Reading an antibody interface with aspartate 1-decarboxylase

The starting design is an antibody Fv set against bacterial aspartate 1-decarboxylase. No experimental measurements are used, so all structures and binding effects are computational predictions.

Target: MMRTIAKSKLHGLRVTATDLNYGGSLTLDADLLKAADLVAGERVQVVNLNNGHRLETYVIEGPAGSGECILNGPAALRGSPGDIVHVISYGLYPDGEDTRGLPKSVVVDESNRPLPG

Starting design: VH: DVQLQESGPSLVKPSQTLSLTCSVTGDSITVSSWSWIRKFPGNRLEYMGFVYSDGSTSYNPSLKSRISITRDTSKNQYYLDLNSVTTEDTATYYCANRALAYWGQGTLVTVSA VL: DIVLTQSPATLSVTPGNSVSLSCRASQSVSIRLHWYQQKSHESPRLLIKYISQSASGIPSRFSGSGSGTDFTLSINSVETEDFGMYFCQQHSEDPWTFGGGTKLEIK

A model of the two together, with the target as the first chain:
């Protein structure tokens, strides 16, 4: 049996922009992708703390160090600039695999920069 | 709060290497990307290049053969080396984070014989 | 490289009046257009991000608009502290580029 287990979580990201006229996705600063063990194209769940919306989309890479967190296309209807979101990735793990250290949790500062640790 | 400060010589002779230091406080240079920008006497700004959080670099193609950006994570500093300078490299040099939200005060470097 | 063309190069205004500064891109930059202010002897200051969002601590008299290739920075009721240089900047494509600037000066 394969289990879907949370792999990583970006905690407390601020939405920096929305772009309704772009293809549906979530743009994240490349430094955030690296910190959260994400690759471009990876499926993520976005949970919006300001309005309670939950959506699934895929990530695309934004400029490193930009702090970008952009809701694109249909995702733009699920939040506004300044909203606080969590971004969660999931992995498939065989039953019995040791997942006790998951998810990798990444906390950010007010500018969406990953904090050490 | 993040603060950046440029340091280095204010005068460099043609054909030499221009070398500048950016000292960063209030943030670790290993968790973000950091850049160099210069402003020419005519108020033209040029994004010179940057170093990623993992230490890899990206340079403006117009400078690629002459520019090097390095860092010393133990000192929380990063550096600009610009080789083979000419009088056209006279400018005010700024360090900044990649997103250009935090800037140093800038340092004027004059290239003249 | 994406060329950003700002006009006018110099804009003279009496304090209290409103102005608009233009930035035109040689190709679409999507929403990745920022505006910076630089006063004499100071570093550039981020004013507007993503076309129309005010940066932290920026007075409400500054606003941005536009799309794709044509962008405007508006300053409603210019104050004496607003004089200086204004630059647009794109981060859609490397190398990141700046406009040539508009100097806002007292009439």
């Amino acid at each position: 049996m394969m289990r879907t287990i949370a792999k990583s979580k970006l905690h407390g990201l601020r939405v920096t922009a929305t772009d309704l006229n772009y293809g549906g996705s979530l743009t994240l600063d490349a430094d955030l992708l690296k910190a959260a063990d994400l690759v471009a194209g990876e499926r993520v769940q976005v949970v919006n703390l300001n309005n309670g919306h939950r959506l699934e989309t895929y990530v695309i890479e934004g400029p490193a160090g930009s702090g970008e967190c952009i809701l694109n296309g249909p995702a733009a209807l699920r939040g506004s600039p300044g909203d606080i979101v969590h971004v969660i990735s999931y992995g498939l793990y065989p039953d019995g695999e040791d997942t006790r250290g998951l998810p990798k949790s990444v906390v950010v500062d007010e500018s969406n920069r990953p904090l050490p640790g | 709060d993040v603060q950046l400060q440029e340091s280095g010589p204010s005068l460099v002779k043609p054909s030499q290497t221009l070398s500048l230091t950016c000292s960063v406080t209030g943030d670790s240079i290993t968790v973000s990307s950091w850049s160099w920008i210069r402003k020419f006497p005519g108020n033209r700004l040029e994004y010179m290049g940057f170093v990623y959080s993992d230490g890899s670099t990206s340079y403006n193609p117009s400078l690629k053969s002459r520019i090097s950006i390095t860092r010393d994570t133990s000192k929380n500093q990063y550096y600009l080396d610009l080789n083979s300078v000419t009088t056209e490299d006279t400018a005010t040099y700024y360090c900044a984070n990649r997103a250009l939200a935090y800037w140093g005060q800038g340092t004027l470097v004059t290239v003249s014989a | 490289d994406i060329v950003l063309t700002q006009s006018p190069a110099t804009l003279s205004v009496t304090p209290g009046n409103s102005v608009s500064l233009s930035c035109r891109a040689s190709q679409s930059v999507s929403i990745r257009l920022h505006w910076y202010q630089q006063k004499s002897h100071e570093s550039p200051r981020l004013l507007i991000k993503y076309i129309s969002q005010s940066a932290s601590g920026i007075p409400s008299r500054f606003s941005g608009s536009g799309s794709g290739t044509d962008f405007t920075l508006s300053i409603n009721s210019v104050e004496t502290e607003d004089f200086g240089m204004y630059f647009c900047q794109q981060h859609s494509e490397d190398p990141w580029t700046f406009g040539g600037g508009t100097k806002l000066e007292i009439k």

Numbering runs sequentially along each chain. Binder residues are marked heavy or light, and unmarked residues belong to the target.

The light chain covers target strands and their neighboring loops. Light S30 and I31 meet D19, while light R32, Y50 and H91 converge on E68. Light Q53 reaches T16 and P81, and light W96 rests on P63. Heavy Y52, R98 and A99 lie along the loop from A64 to S66. Heavy S33 and S53 hydrogen-bond to D31 in a helix, and heavy D27 and D54 form salt bridges with R113 and K34, respectively.

Each mutant is compared with the baseline, the best design so far.

1. Q: What happens with S to A at position 33, in heavy CDR-H1? A: The mutant is predicted to bind about as well, and the baseline stays. Serine hydrogen-bonds to D31, whereas alanine has no hydroxyl and only grazes D31, A64 and G65. That bond seems to contribute little.

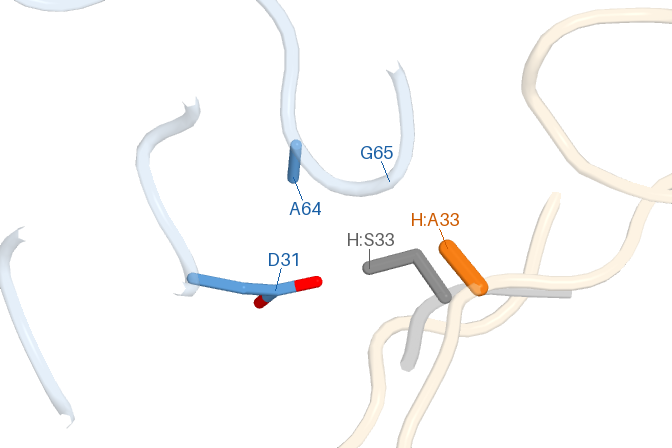
Heavy S to A at position 33 near D31, A64 and G65, with the old side chain gray, the new one orange and target residues blue. Only one of the repeated predictions is pictured each time, with dashes for its possible hydrogen bonds; the discussion ignores those that don't recur across predictions.

2. Q: How does Y to R at position 50, in light CDR-L2, fare? A: It is predicted to bind much worse. Tyrosine lies against T16, A17 and E68 and hydrogen-bonds to E68, while the arginine mutant cannot be placed with confidence. A positive charge might seem suited to glutamate, but it apparently cannot replace the flat ring.

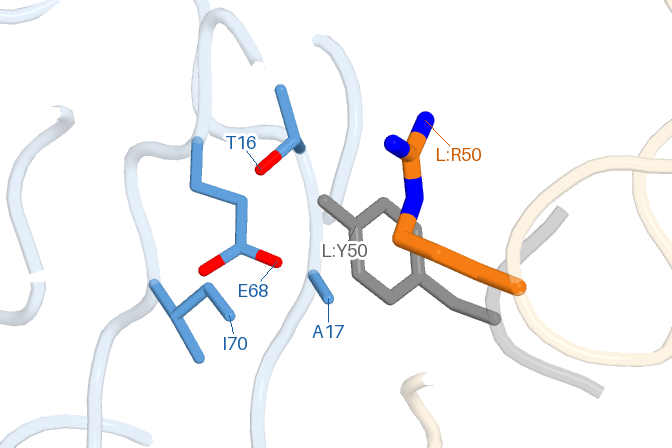
Light Y to R at position 50, with T16, A17, E68 and I70.

3. Q: What about S to E at position 33 of the heavy chain? A: This mutant is predicted to bind far worse, and its pose is uncertain. The substitution puts a longer, negative side chain where serine bonds to the acidic D31. Since alanine is tolerated, repulsion or crowding is a likelier cause than the missing hydroxyl.

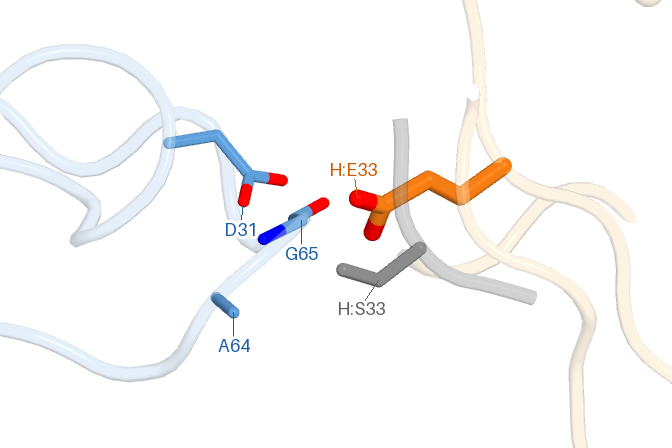
Heavy S to E at position 33, with D31, A64 and G65.

4. Q: What follows from R to Q at position 32, in light CDR-L1? A: The design is predicted to bind worse. Arginine forms a salt bridge with E68, which neutral glutamine cannot do. No reliable pose emerges, so the importance of the charge is an inference.

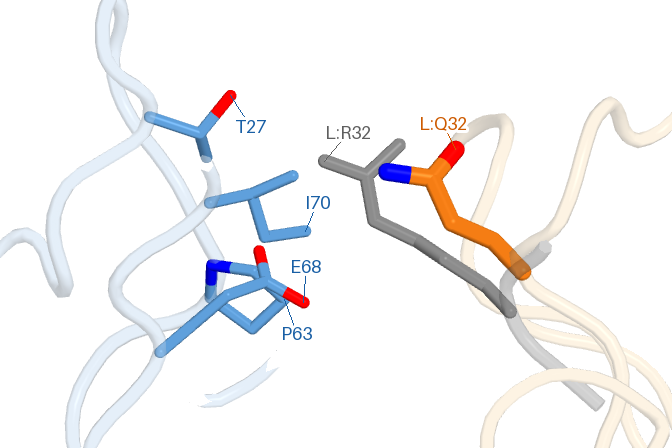
Light R to Q at position 32, with T27, P63, E68 and I70.

5. Q: Next door, what does I to W at position 31 of the light chain do? A: The mutant is predicted to bind much worse. Isoleucine nestles against D19 and I70, whereas tryptophan leaves the binding arrangement unresolved. Its double ring may be too large for the space beside these strands.

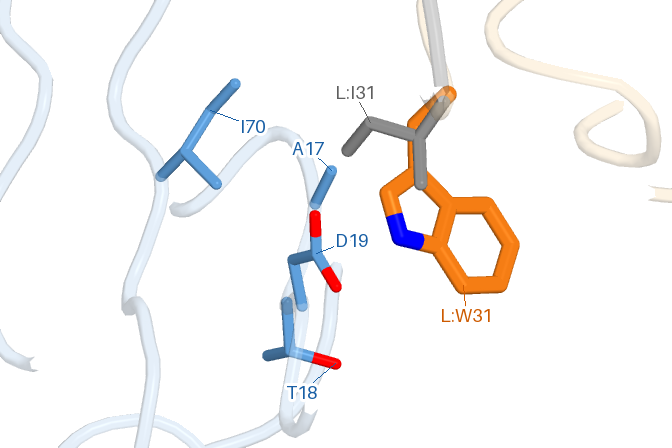
Light I to W at position 31, with A17, T18, D19 and I70.

6. Q: What is the effect of H to N at position 91, in light CDR-L3? A: With asparagine, the antibody is predicted to bind worse. Histidine hydrogen-bonds to E68, and the mutant has no dependable pose. Asparagine can also donate a hydrogen bond, but it is shorter and may not reach.

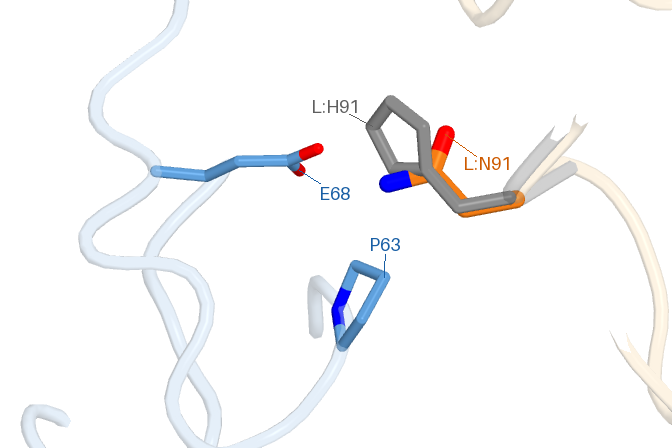
Light H to N at position 91, with P63 and E68.

7. Q: How does I to F at position 31 of the light chain compare? A: It is predicted to bind far worse. Isoleucine's fit against D19 and I70 gives way to an uncertain placement. Phenylalanine is hydrophobic too, so the tryptophan and phenylalanine results together point to a problem with bulk or shape.

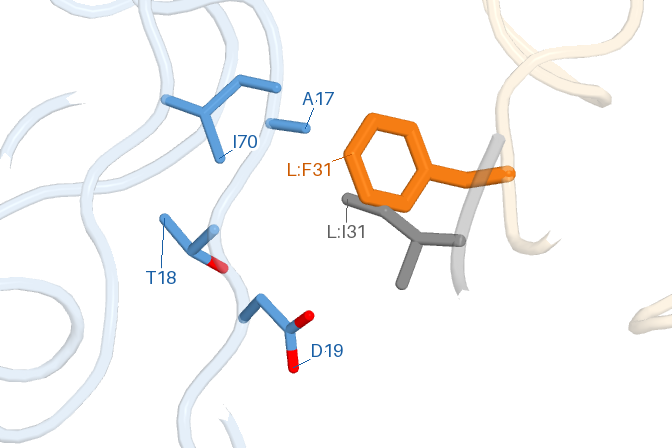
Light I to F at position 31, with A17, T18, D19 and I70.

8. Q: What comes of D to Y at position 54, in heavy CDR-H2? A: The mutant is predicted to bind worse. Aspartate pairs with the positive K34, while tyrosine is neutral and much larger. The complex cannot be modelled confidently, and either lost charge or added size could be responsible.

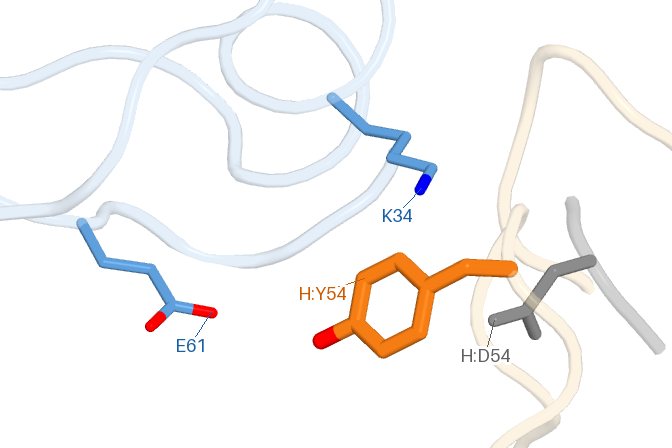
Heavy D to Y at position 54, with K34 and E61.

9. Q: And S to T at position 30, in light CDR-L1? A: This mutant is predicted to bind better and becomes the baseline. Serine hydrogen-bonds to D19, yet threonine keeps no consistent contact with the target, so the contacts do not explain the gain. Its branched side chain might help shape the loop.

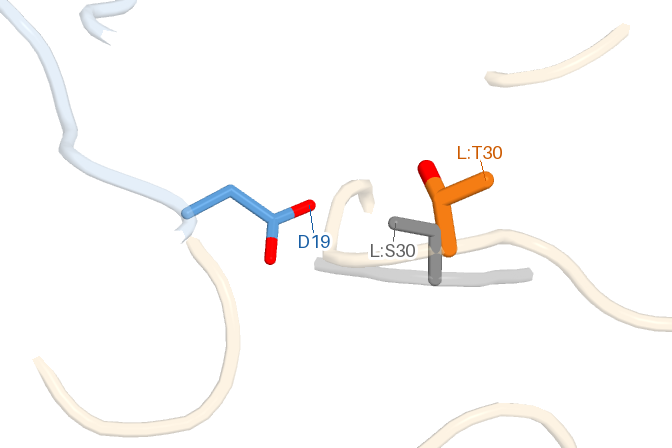
Light S to T at position 30, with D19.

10. Q: Where does Y to L at position 50 of the light chain lead? A: The design is predicted to bind much worse. In this baseline, tyrosine rests against A17 and E68 and hydrogen-bonds to E68. Leucine, like arginine, yields no trustworthy pose, suggesting that neither a hydrophobic nor a charged side chain readily replaces the aromatic ring.

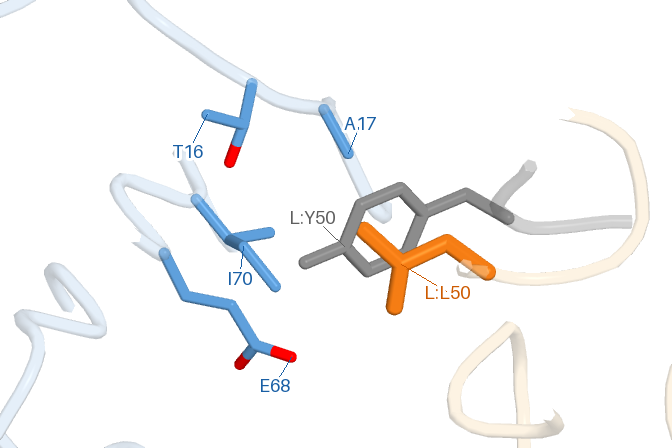
Light Y to L at position 50, with T16, A17, E68 and I70.

11. Q: What does S to T at position 33 of the heavy chain bring? A: It is predicted to bind about the same, so serine stays. By now serine only brushes D31 and G65, and threonine does likewise. Small neutral residues appear interchangeable here.

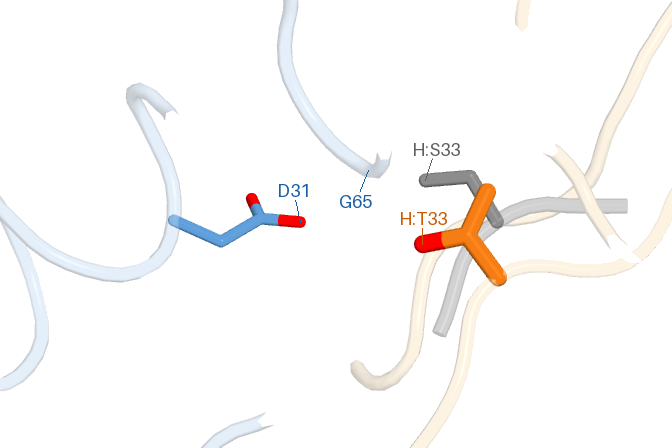
Heavy S to T at position 33, with D31 and G65.

12. Q: What happens with R to N at position 32 of the light chain? A: The mutant is predicted to bind far worse, and its placement is doubtful. Like glutamine, asparagine lacks the charge for arginine's salt bridge with E68, and it is shorter still. Both results suggest a need for a long, positive side chain.

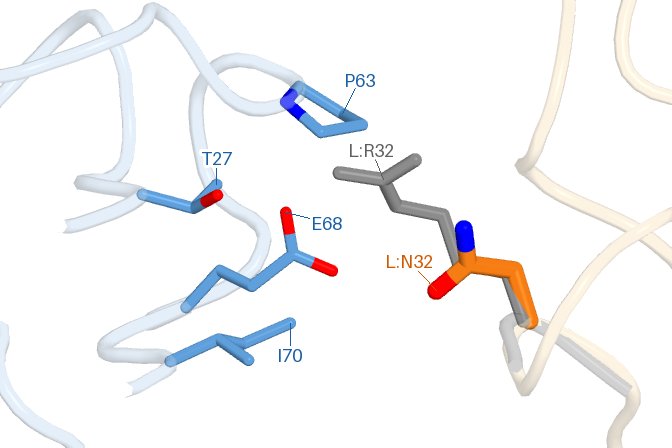
Light R to N at position 32, with T27, P63, E68 and I70.

13. Q: How does S to G at position 32, in heavy CDR-H1, turn out? A: It is predicted to bind much better and becomes the baseline. Serine and glycine each only skim R113, but neighboring heavy V31 now presses against R113 and hydrogen-bonds to it through its own backbone. Light R32 also gains contact with P63, while heavy A99 loses contact with S66. Glycine permits unusual backbone angles, which may let the loop settle closer to the target.

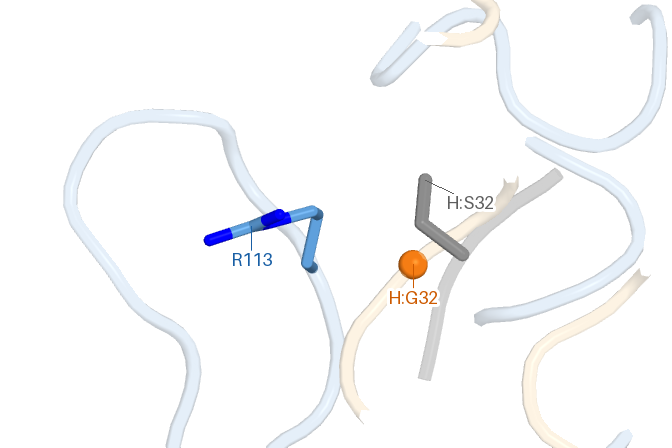
Heavy S to G at position 32, with R113.

14. Q: What about Q to W at position 53, in light CDR-L2? A: This mutant is predicted to bind much worse. Glutamine hydrogen-bonds to the backbone of T16 and leans on P81, whereas tryptophan keeps only the P81 contact. The salt bridge from heavy D54 to K34 also disappears, hinting that the large ring shifts the antibody.

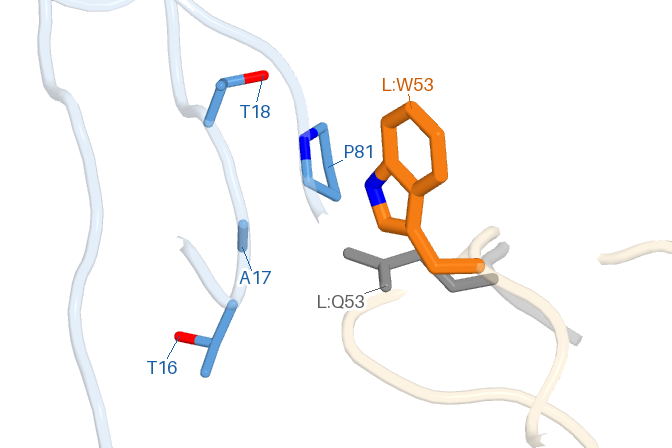
Light Q to W at position 53, with T16, A17, T18 and P81.

15. Q: What is the result of I to V at position 31 of the light chain? A: The design is predicted to bind better, and valine enters the baseline. It stays against D19 but gives up isoleucine's contact with I70, and light Y50 loses its hydrogen bond to E68. These losses do not explain the gain, though a tight space would fit both this result and those for the aromatic substitutions.

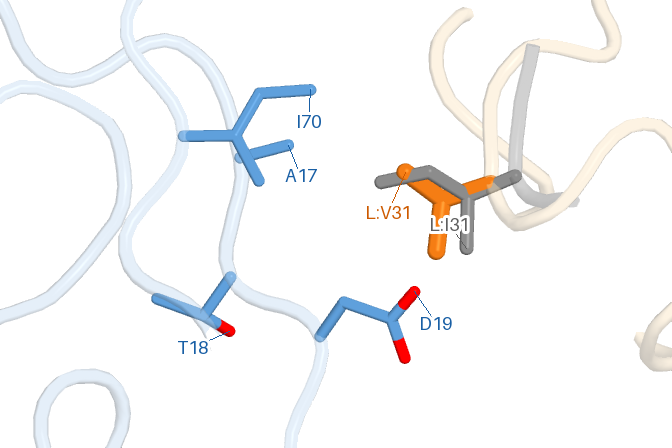
Light I to V at position 31, with A17, T18, D19 and I70.

16. Q: In heavy CDR-H1, what does V to S at position 31 do? A: It is predicted to bind far worse. Valine lies against R113 and bonds to it through its backbone, while serine makes only glancing contact. Light Y50 regains its bond to E68, which does not compensate. Valine's branched, nonpolar side chain probably holds the backbone in place beside R113.

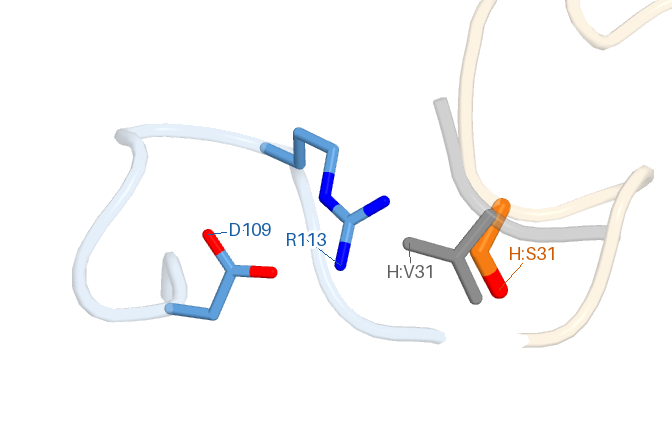
Heavy V to S at position 31, with D109 and R113.

17. Q: How does R to K at position 98, in heavy CDR-H3, fare? A: The mutant is predicted to bind much worse. Lysine keeps arginine's hydrogen bond to the A64 backbone and its contact with G65, and adds packing against A64, so local contacts do not explain the drop. Elsewhere, light Y50 bonds to E68 again, but heavy V31 loses its backbone bond to R113. Arginine's broad, flat tip may help position the heavy chain.

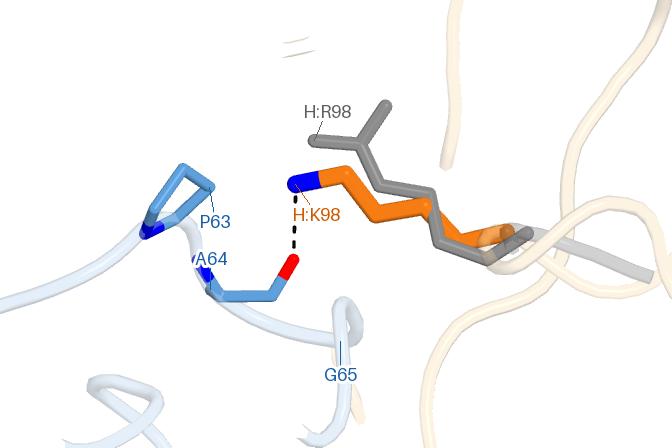
Heavy R to K at position 98, with P63, A64 and G65.

18. Q: What follows from W to F at position 96, in light CDR-L3? A: This design is predicted to bind far worse. Tryptophan sits against S66 in the baseline, but the smaller phenylalanine has no lasting target contact. Light R32 and Y50 gain packing against E68, and light Y50 hydrogen-bonds to it, without making up the difference. The larger ring seems necessary to reach the target loop.

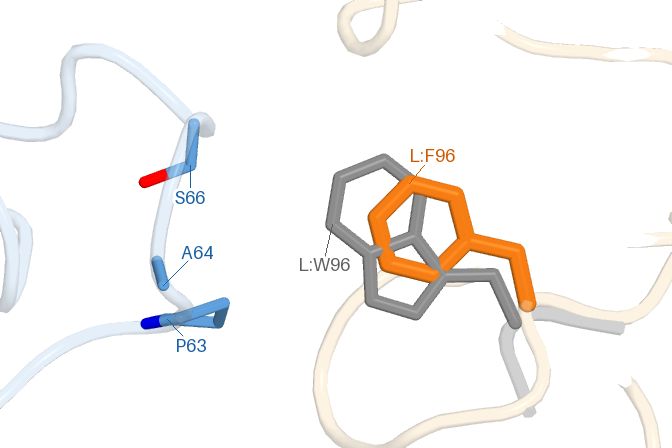
Light W to F at position 96, with P63, A64 and S66.

The best design overall is mutant 15, which carries S to T at position 30 and I to V at position 31 in the light chain, and S to G at position 32 in the heavy chain. It is predicted to bind much better than the start, with a confidently modelled interface in which light T30 rests against Y22.

Final design: VH: DVQLQESGPSLVKPSQTLSLTCSVTGDSITVGSWSWIRKFPGNRLEYMGFVYSDGSTSYNPSLKSRISITRDTSKNQYYLDLNSVTTEDTATYYCANRALAYWGQGTLVTVSA VL: DIVLTQSPATLSVTPGNSVSLSCRASQSVTVRLHWYQQKSHESPRLLIKYISQSASGIPSRFSGSGSGTDFTLSINSVETEDFGMYFCQQHSEDPWTFGGGTKLEIK

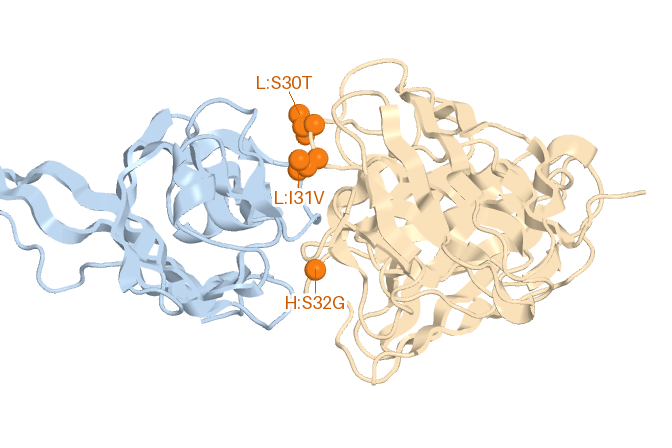
The final complex, with the target pale blue, the binder pale orange and side chains that differ from the start as orange spheres.

What does this target want from a binder? At E68, the predictions favor positive light R32 and hydrogen-bonding light H91 over neutral amides. Nearby, they favor aromatic light Y50 against T16 and A17, and polar light Q53 at the T16 backbone. Along the loop from P63 to S66, they favor arginine at heavy 98 and the large ring of light W96. Beside R113, which pairs with heavy D27, they favor branched heavy V31 followed by flexible heavy G32. Near D19 and Y22, they favor compact, branched light T30 and V31.

The predictions argue against large rings at light 31, light 53 and heavy 54, and against glutamate at heavy 33, where small neutral residues suffice. They also caution against chasing individual hydrogen bonds: the bond from light Y50 to E68 is absent from the best design and returns in mutants predicted to bind far worse.